# An antibody Fv against an HTH-like domain from Campylobacterales

The binder covers a short loop and the exposed face of the helix that follows it, a surface that mixes acidic and hydrophobic side chains. The target is an HTH-like domain-containing protein from Campylobacterales, and the sequence shown may be a single domain of it.

Target: MKVHRSGYYQWLKKPVSNRELENQELLIKIKEAYQDSNGIYGHRNILKDLKEIGIHVNKKRVARLMSEASLYGVGTYKT

Starting Fv: VH: EVQLVESGGNLVQPGGSLRLSCEVSGFSSSYRYMSWVRQAPGQGLEWLSIIIHQRGNFYAESVKDRFTISRPDSKNTLYLQMNSLRAEDTGTYFCARLDYEYRFAMDVWGQGTTVTVSS VL: DIQMTQSPSSLSASVGDRVTITCQASQDISDYLNWYQQKPGKAPKLLIYGASSLMTGVSSKFSGSGSGTHFTLTISSLQPEDIATYYCQQNPYVESSFGGGTKVEIK

Here is the predicted structure of the unmutated complex.
Amino acid sequence: MKVHRSGYYQWLKKPVSNRELENQELLIKIKEAYQDSNGIYGHRNILKDLKEIGIHVNKKRVARLMSEASLYGVGTYKT
Amino acid sequence: EVQLVESGGNLVQPGGSLRLSCEVSGFSSSYRYMSWVRQAPGQGLEWLSIIIHQRGNFYAESVKDRFTISRPDSKNTLYLQMNSLRAEDTGTYFCARLDYEYRFAMDVWGQGTTVTVSS
Amino acid sequence: DIQMTQSPSSLSASVGDRVTITCQASQDISDYLNWYQQKPGKAPKLLIYGASSLMTGVSSKFSGSGSGTHFTLTISSLQPEDIATYYCQQNPYVESSFGGGTKVEIK
């Protein structure tokens, strides 16, 4: 029983990744742009807005974050 | 333009305490991620601590339980409280900003403040 | 804990030489590797983030490459203003560490 808890303790003390923090910050910017468009923008227009403020990120990452947050623009199809 | 200015470095005896300050000025989109880094005389850089908005504070094992990073909401000042100081804590202490746009690399640094722990 | 091995610890080269500095991580850090320049008596300055991305305002004579565990910083043509100590830093997680540094001098 005590030996099994060492693995359990490691799970509870999960390190904070910078990739996770990057995604959180990026999603904040995505939500702002999406809200400013009144929910019209899909990931292509969001990507353009991000680029204009100096944020460089690939299209697949923006699309994935929007999908995970249930942000869909006009003309975006769910699959 | 963002600027960081450290202060509070001093000569202290072993076992003593010292609080360092890092004044943050200039317009910036975020000061949500800040770190302390030290450098002993003639030695390399050593990461000490980070404060992360909404995720908490993290420390190197060498200073865990002795050092406390903080940033009160009403001030543009980062602090490092250093207790139970030892000779090996002697060095120059830098504060640095981390920004997500640069993959949380330390993109802005202060010029440092010097701490000497000697009897 | 992720250990960083930086080499060489020091080097001396002639003006105009191409200089290569390496860092090796004890485990896969993807491209979470940054390079800093520190001149004597000064604060470090970020040169390259994400293994290969050049900071705005940094000379293109600096370049970074690598992914996983092996990384390099290259100075294409060494000049007197490049005399400094160079550090790599790993940061796949919020708790980071620096390499031991490489002191670069001119012969």

Binder residues carry H: for the heavy chain or L: for the light chain, and target residues have no prefix. Numbering is sequential along each chain. Every structure and outcome here is a computer prediction, and none is a laboratory measurement.

At the start, the heavy chain lies mostly along the helix, meeting L21, E22 and E25, while the light chain mostly covers P15 through R19. Each round mutates the template, meaning the best design so far, and is compared with it.

## The CDR3 loops and the CDR-H2 turn

Round 1 pairs H:R103E in CDR-H3 with L:P92D in CDR-L3, and predicted binding is about the same. Position H:103 trades its salt bridge with E22 for a backbone hydrogen bond to N18, while L:92 keeps its own backbone bond to N18. The pose shifts: H:R32 reaches I28 and H:Y33 bonds to Q24, but H:R32 also nears the like charge of K29, and H:Y33 and L:Y32 lose some packing. Gains and losses may cancel, and the template stays.

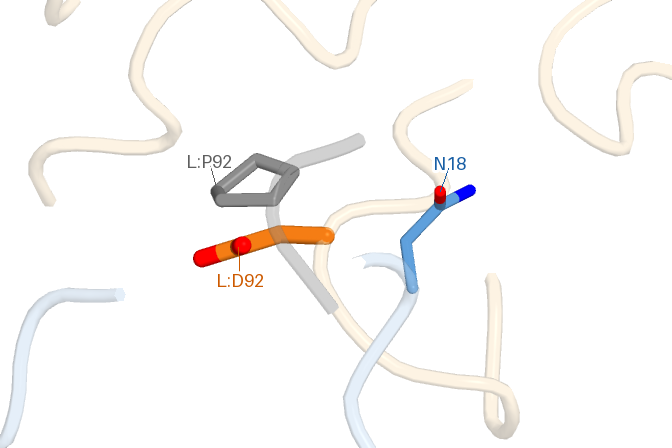
L:P92D beside target N18, with the old side chain gray, the new one orange and target residues blue. Throughout, dashed lines are the polar contacts of just the one model drawn; some don't hold up in repeat predictions, and the text doesn't count them.

Round 2 tries H:Q54G in CDR-H2, with no appreciable effect on the modelled interface. Neither glutamine nor glycine makes a steady target contact, so there is probably little to lose. The mutation is not kept.

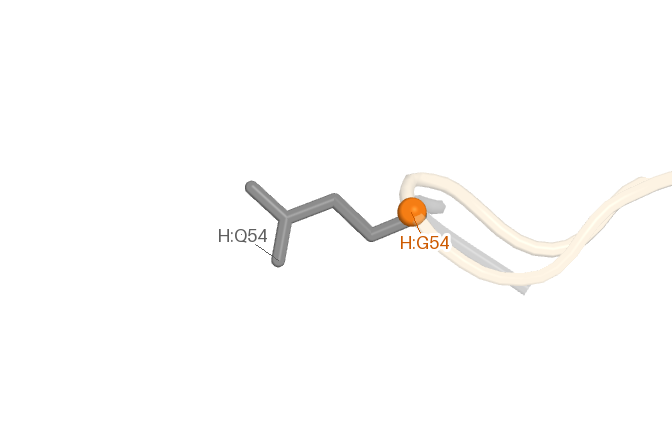
H:Q54G, with no target residue close enough to draw.

Round 3 combines H:Y100E and L:N91R, which is predicted to weaken binding greatly. H:Y100 packs against E25 and K29 in the template, and the backbone of L:N91 bonds to N18, but the variant has no reliable placement on the target. A glutamate near E22 and E25 could be repelled, and a long arginine could crowd the space near N18. Either may be responsible, and both are discarded.

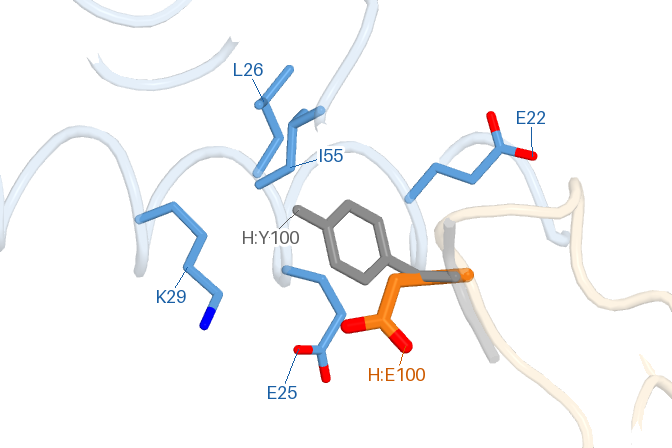
H:Y100E laid onto the template's pose, with target E22, E25, L26, K29 and I55.

Round 4 makes H:Y100I together with L:S96Y, and the modelled interface improves. Isoleucine gives up the tyrosine's contact with K29 and settles against E22, E25 and L26, plausibly a good fit for a branched hydrophobic side chain. L:Y96 forms a hydrogen bond to N18, where serine had no steady contact, and H:E101 now touches G54. The credit cannot be divided, and both mutations enter the template.

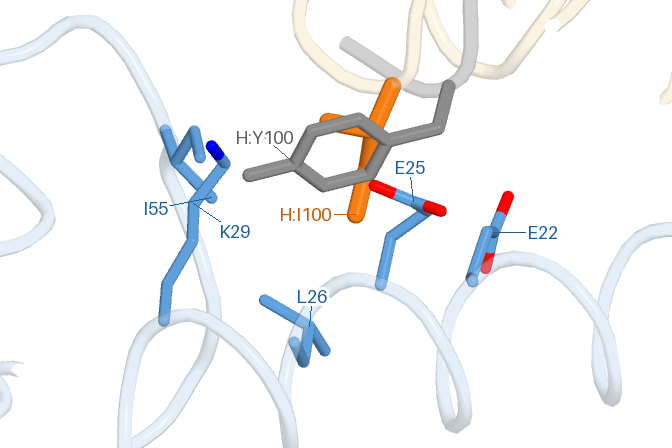
H:Y100I among target E22, E25, L26, K29 and I55.

In round 5, H:E101R in CDR-H3 is predicted to strengthen binding. Both side chains pack against G54, in a loop just beyond another helix, so that contact does not explain the gain. Reversing the charge may suit a loop that sits near the acidic E22 and E25, although the arginine forms no salt bridge. H:R101 is carried forward.

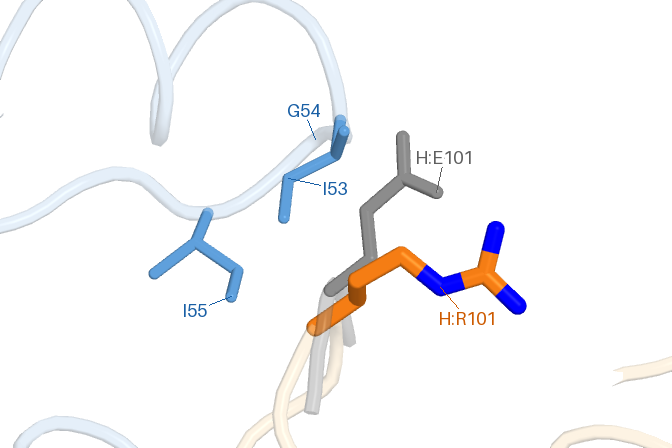
H:E101R next to target I53, G54 and I55.

Round 6 returns to H:Q54G on the updated template, and predicted binding is again essentially unchanged. The position still has no steady contact with either residue, which suggests that it lies outside the working interface. Glutamine stays.

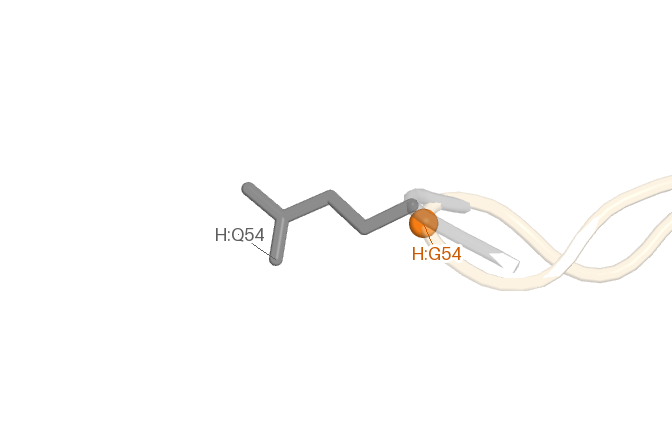
H:Q54G on the updated template, with no target residue near enough to show.

## Heavy-chain contacts along the acidic helix

Round 7 introduces H:R32Y in CDR-H1 and H:R55N in CDR-H2, and the modelled interface deteriorates. H:R32 had a salt bridge with E25, while H:R55 packed and paired with E20 and hydrogen-bonded to Q24. Neither replacement holds a steady contact. H:I100 also loses the contact it has by now made with I55, and L:Y32 stops packing on N18. Releasing both sites at once may loosen the hold on the helix, and the pair is dropped.

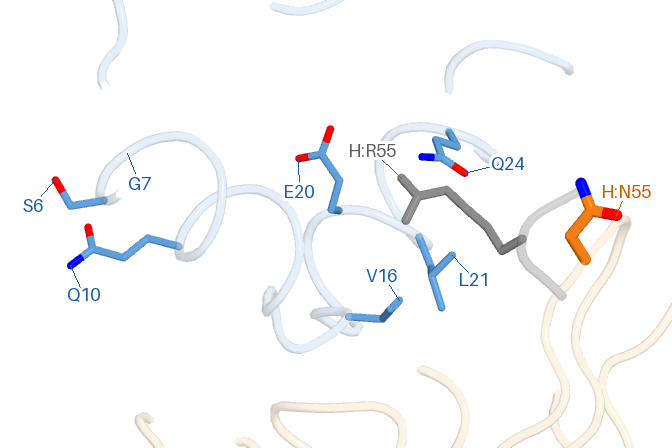
H:R55N with target S6, G7, Q10, V16, E20, L21 and Q24.

Round 8, with H:R101E and H:F104L, is predicted to weaken binding sharply. The restored glutamate only grazes G54, and leucine keeps the phenylalanine's packing on N18 and L21 but misses E22. H:R103 adds packing on E22, while H:I100 loses I55. Undoing round 5 probably accounts for part of the decline, and the smaller side chain at H:104 may add to it. Neither mutation is kept.

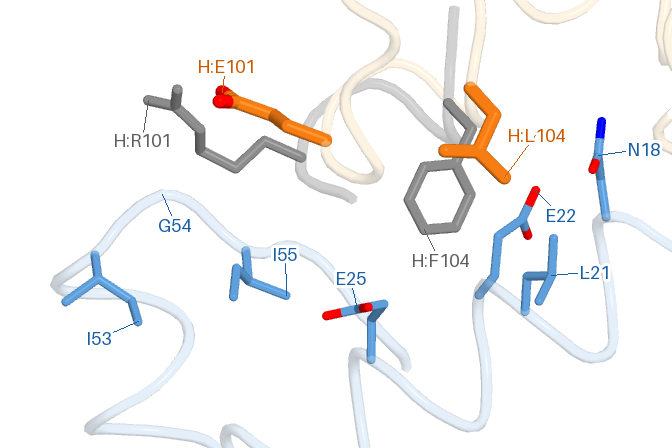
H:F104L and H:R101E with target N18, L21, E22, E25, I53, G54 and I55.

Round 9 tests H:R55Y alone, and the modelled interface holds about level. The arginine's contacts with E20 and Q24 give way to tyrosine packing on L21, and H:I100 regains L26. The E20 salt bridge therefore looks replaceable, perhaps because hydrophobic packing compensates in a way that the short asparagine of round 7 could not. The template keeps arginine.

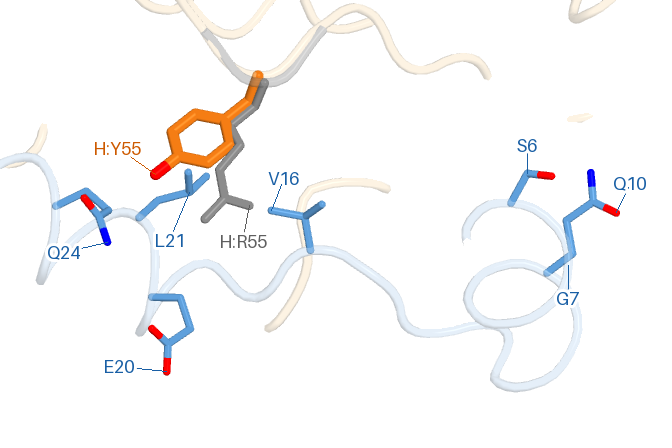
H:R55Y with target S6, G7, Q10, V16, E20, L21 and Q24.

With H:I100F in round 10, predicted binding stays much the same. Phenylalanine retains the packing on E25 and I55 but not E22, which H:R103 now packs against. H:R101 moves from G54 to I55, and H:R32 loses its salt bridge with E25. The site seems to accept more than one hydrophobic shape as its neighbours adjust. Isoleucine remains.

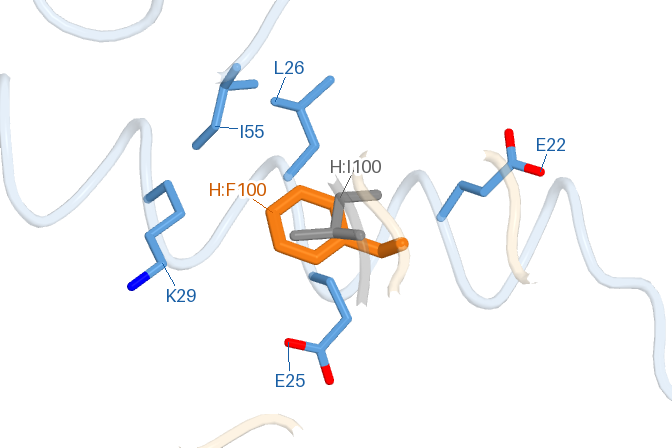
H:I100F among target E22, E25, L26, K29 and I55.

Round 11 makes H:R103G, and the modelled interface improves. The salt bridge with E22 disappears, and the glycine backbone bonds to N18. H:R32 gains I28, H:Y33 bonds to Q24 and H:I100 picks up L26. In exchange, H:F104 leaves N18, and the hydrogen bonds from L:Y32 to E22 and from L:Y96 to N18 are lost.

Several of these gains also appear in round 1, so removing the arginine may let the heavy chain seat differently. Glycine would allow that without putting a negative charge near E22, though round 1 also differs in its template and second mutation. H:G103 joins the template.

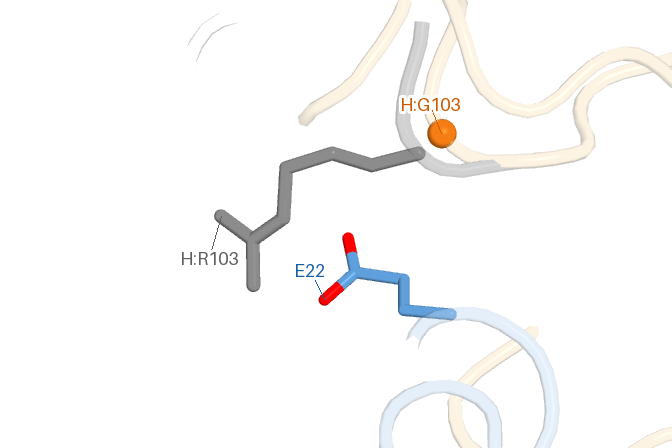
H:R103G beside target E22.

## The aromatic contacts and CDR-H3

Round 12 places H:Y33R in CDR-H1, and a large loss of binding is predicted. The tyrosine packs on L21 and E25 and hydrogen-bonds to Q24 and E25, whereas the arginine variant yields no trustworthy pose. A positive charge might seem well matched to E25, but a flexible arginine probably cannot replace the ring's fit against the helix. The mutation is rejected.

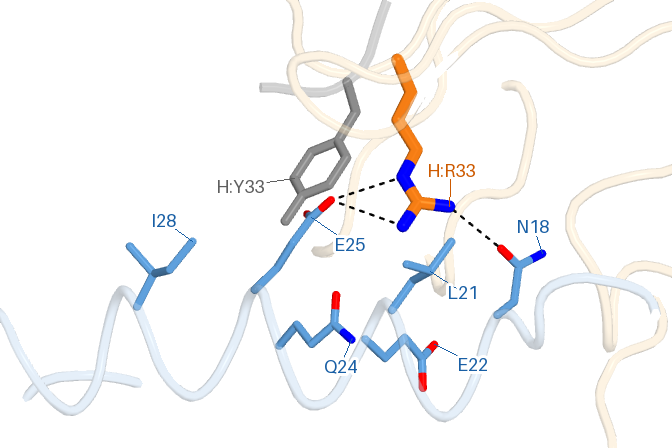
H:Y33R with target N18, L21, E22, Q24, E25 and I28.

In round 13, L:Y32H and L:Y93R go in together, and the modelled interface deteriorates severely. In the template, L:Y32 of CDR-L1 rests on N18 and L:Y93 of CDR-L3 lies along P15, V16 and S17. The variant cannot be placed with confidence. Histidine offers a smaller ring, and arginine brings positive charge toward K14 and R19, so either could plausibly contribute. Both tyrosines stay.

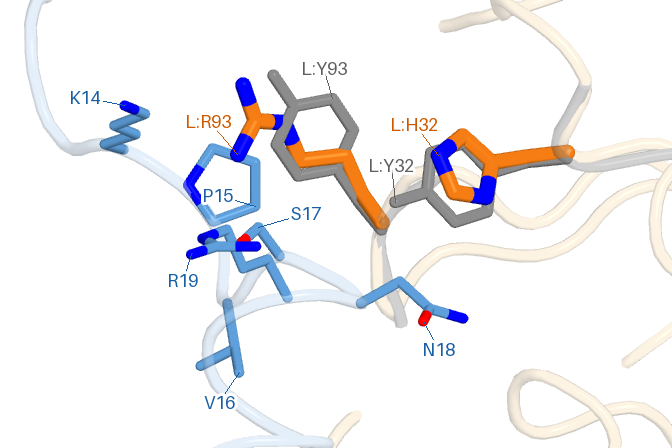
L:Y93R and L:Y32H laid onto the template's pose, with target K14, P15, V16, S17, N18 and R19.

Round 14 couples H:R32N with H:F104W and is predicted to weaken binding substantially. Asparagine loses the arginine's contacts with E25 and I28. Tryptophan keeps L21 and E22, adds packing on N18 and E25, and bonds to the N18 backbone. H:Y31 moves onto E25 and I28, and H:R55 onto L21, but H:Y33 and H:H53 lose their bonds to Q24 and H:G103 loses its bond to N18. The larger ring may disturb its neighbours, or the missing arginine may matter more. The pair is discarded.

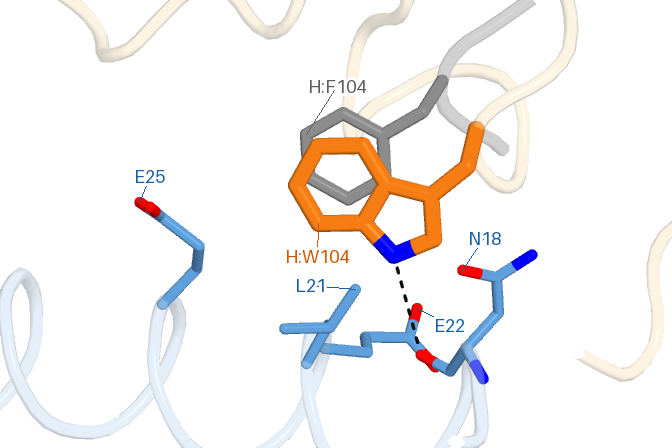
H:F104W against target N18, L21, E22 and E25.

Round 15 tries L:Y93L, and predicted binding weakens. Leucine touches only S17, leaving P15 and V16 without the tyrosine's cover. Aromatic rings often stack well against proline, so this loop probably needs a broad, flat side chain more than hydrophobicity alone. The template is unchanged.

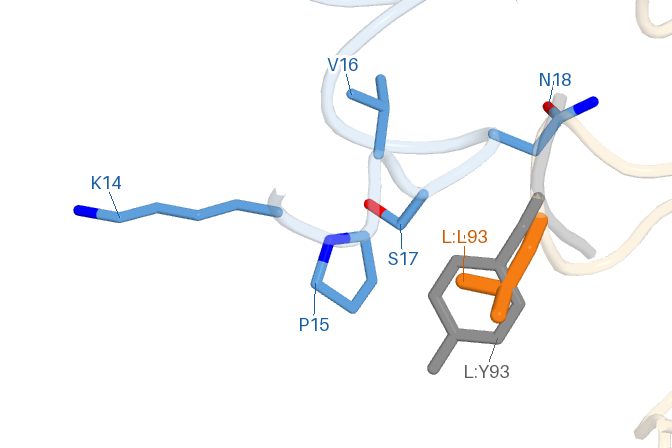
L:Y93L along target K14, P15, V16, S17 and N18.

Under H:Y33N in round 16, the modelled interface deteriorates markedly. Asparagine still hydrogen-bonds to E25, but the bond to Q24 and the packing on L21 and E25 are gone. Together with round 12, this suggests that a polar partner for E25 is not enough without the tyrosine's ring and reach. Tyrosine is retained.

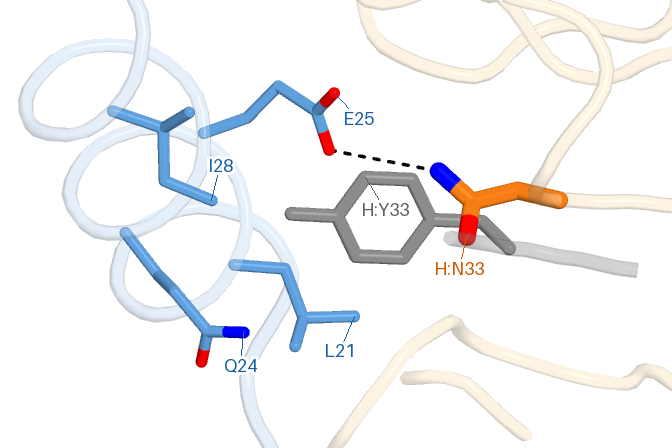
H:Y33N with target L21, Q24, E25 and I28.

Round 17 makes H:I100R, which is predicted to weaken binding greatly. Isoleucine packs among E22, E25, L26 and I55, and with arginine no dependable pose emerges. Despite the two glutamates, this site appears to be a hydrophobic patch formed by L26, I55 and the glutamates' carbon stems. That reading fits the tolerance of tyrosine and phenylalanine and the decline with glutamate in round 3. Isoleucine stays.

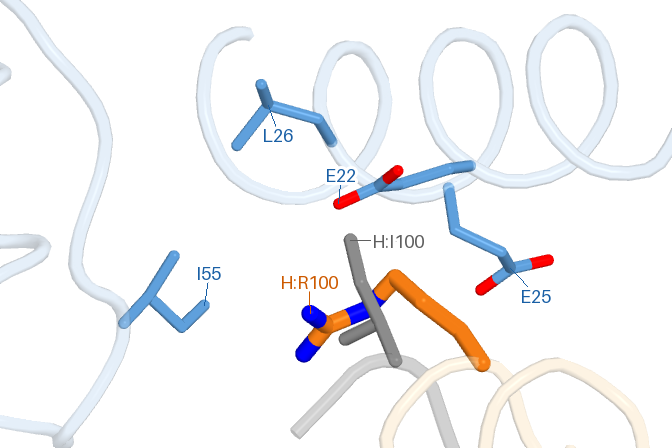
H:I100R among target E22, E25, L26 and I55.

## The whole interface

The best design is the template from round 11, carrying H:Y100I, H:E101R, H:R103G and L:S96Y. It is predicted to bind far better than the starting Fv, and its modelled interface is moderately confident.

Final Fv: VH: EVQLVESGGNLVQPGGSLRLSCEVSGFSSSYRYMSWVRQAPGQGLEWLSIIIHQRGNFYAESVKDRFTISRPDSKNTLYLQMNSLRAEDTGTYFCARLDIRYGFAMDVWGQGTTVTVSS VL: DIQMTQSPSSLSASVGDRVTITCQASQDISDYLNWYQQKPGKAPKLLIYGASSLMTGVSSKFSGSGSGTHFTLTISSLQPEDIATYYCQQNPYVEYSFGGGTKVEIK

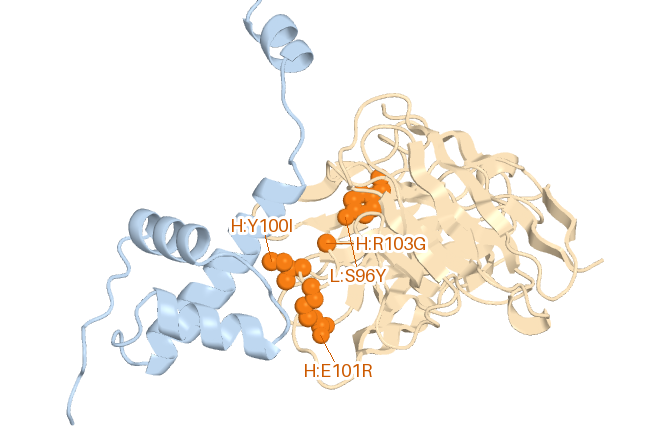
The final complex, with the target pale blue, the binder pale orange and the side chains that differ from the start as orange spheres.

On the helix, the predictions favor shape and packing over simple charge pairing. They call for tyrosine at H:33, covering L21 and E25 while bonding to Q24 and E25, and for a hydrophobic side chain such as isoleucine or phenylalanine at H:100. Phenylalanine at H:104, against L21 and E22, and arginine at H:32, by E25 and I28, are the safer choices, although their replacements are tested only in pairs.

On the preceding loop, the predictions favor tyrosine at L:93 across P15, V16 and S17. The backbones of L:N91, L:P92 and H:G103 bond to N18, which L:Y32 also packs against, and L:V94 bonds to the V16 backbone. The separate value of L:Y96 is unresolved.

Arginine is preferred to glutamate at H:101, yet glycine is preferred to arginine at H:103, even at the cost of a salt bridge. H:55 accepts arginine or tyrosine, and H:54 accepts glutamine or glycine. The changes the predictions argue against most clearly are shrinking the rings at H:33 and L:93, and putting arginine at H:33 or H:100 simply because a glutamate lies nearby.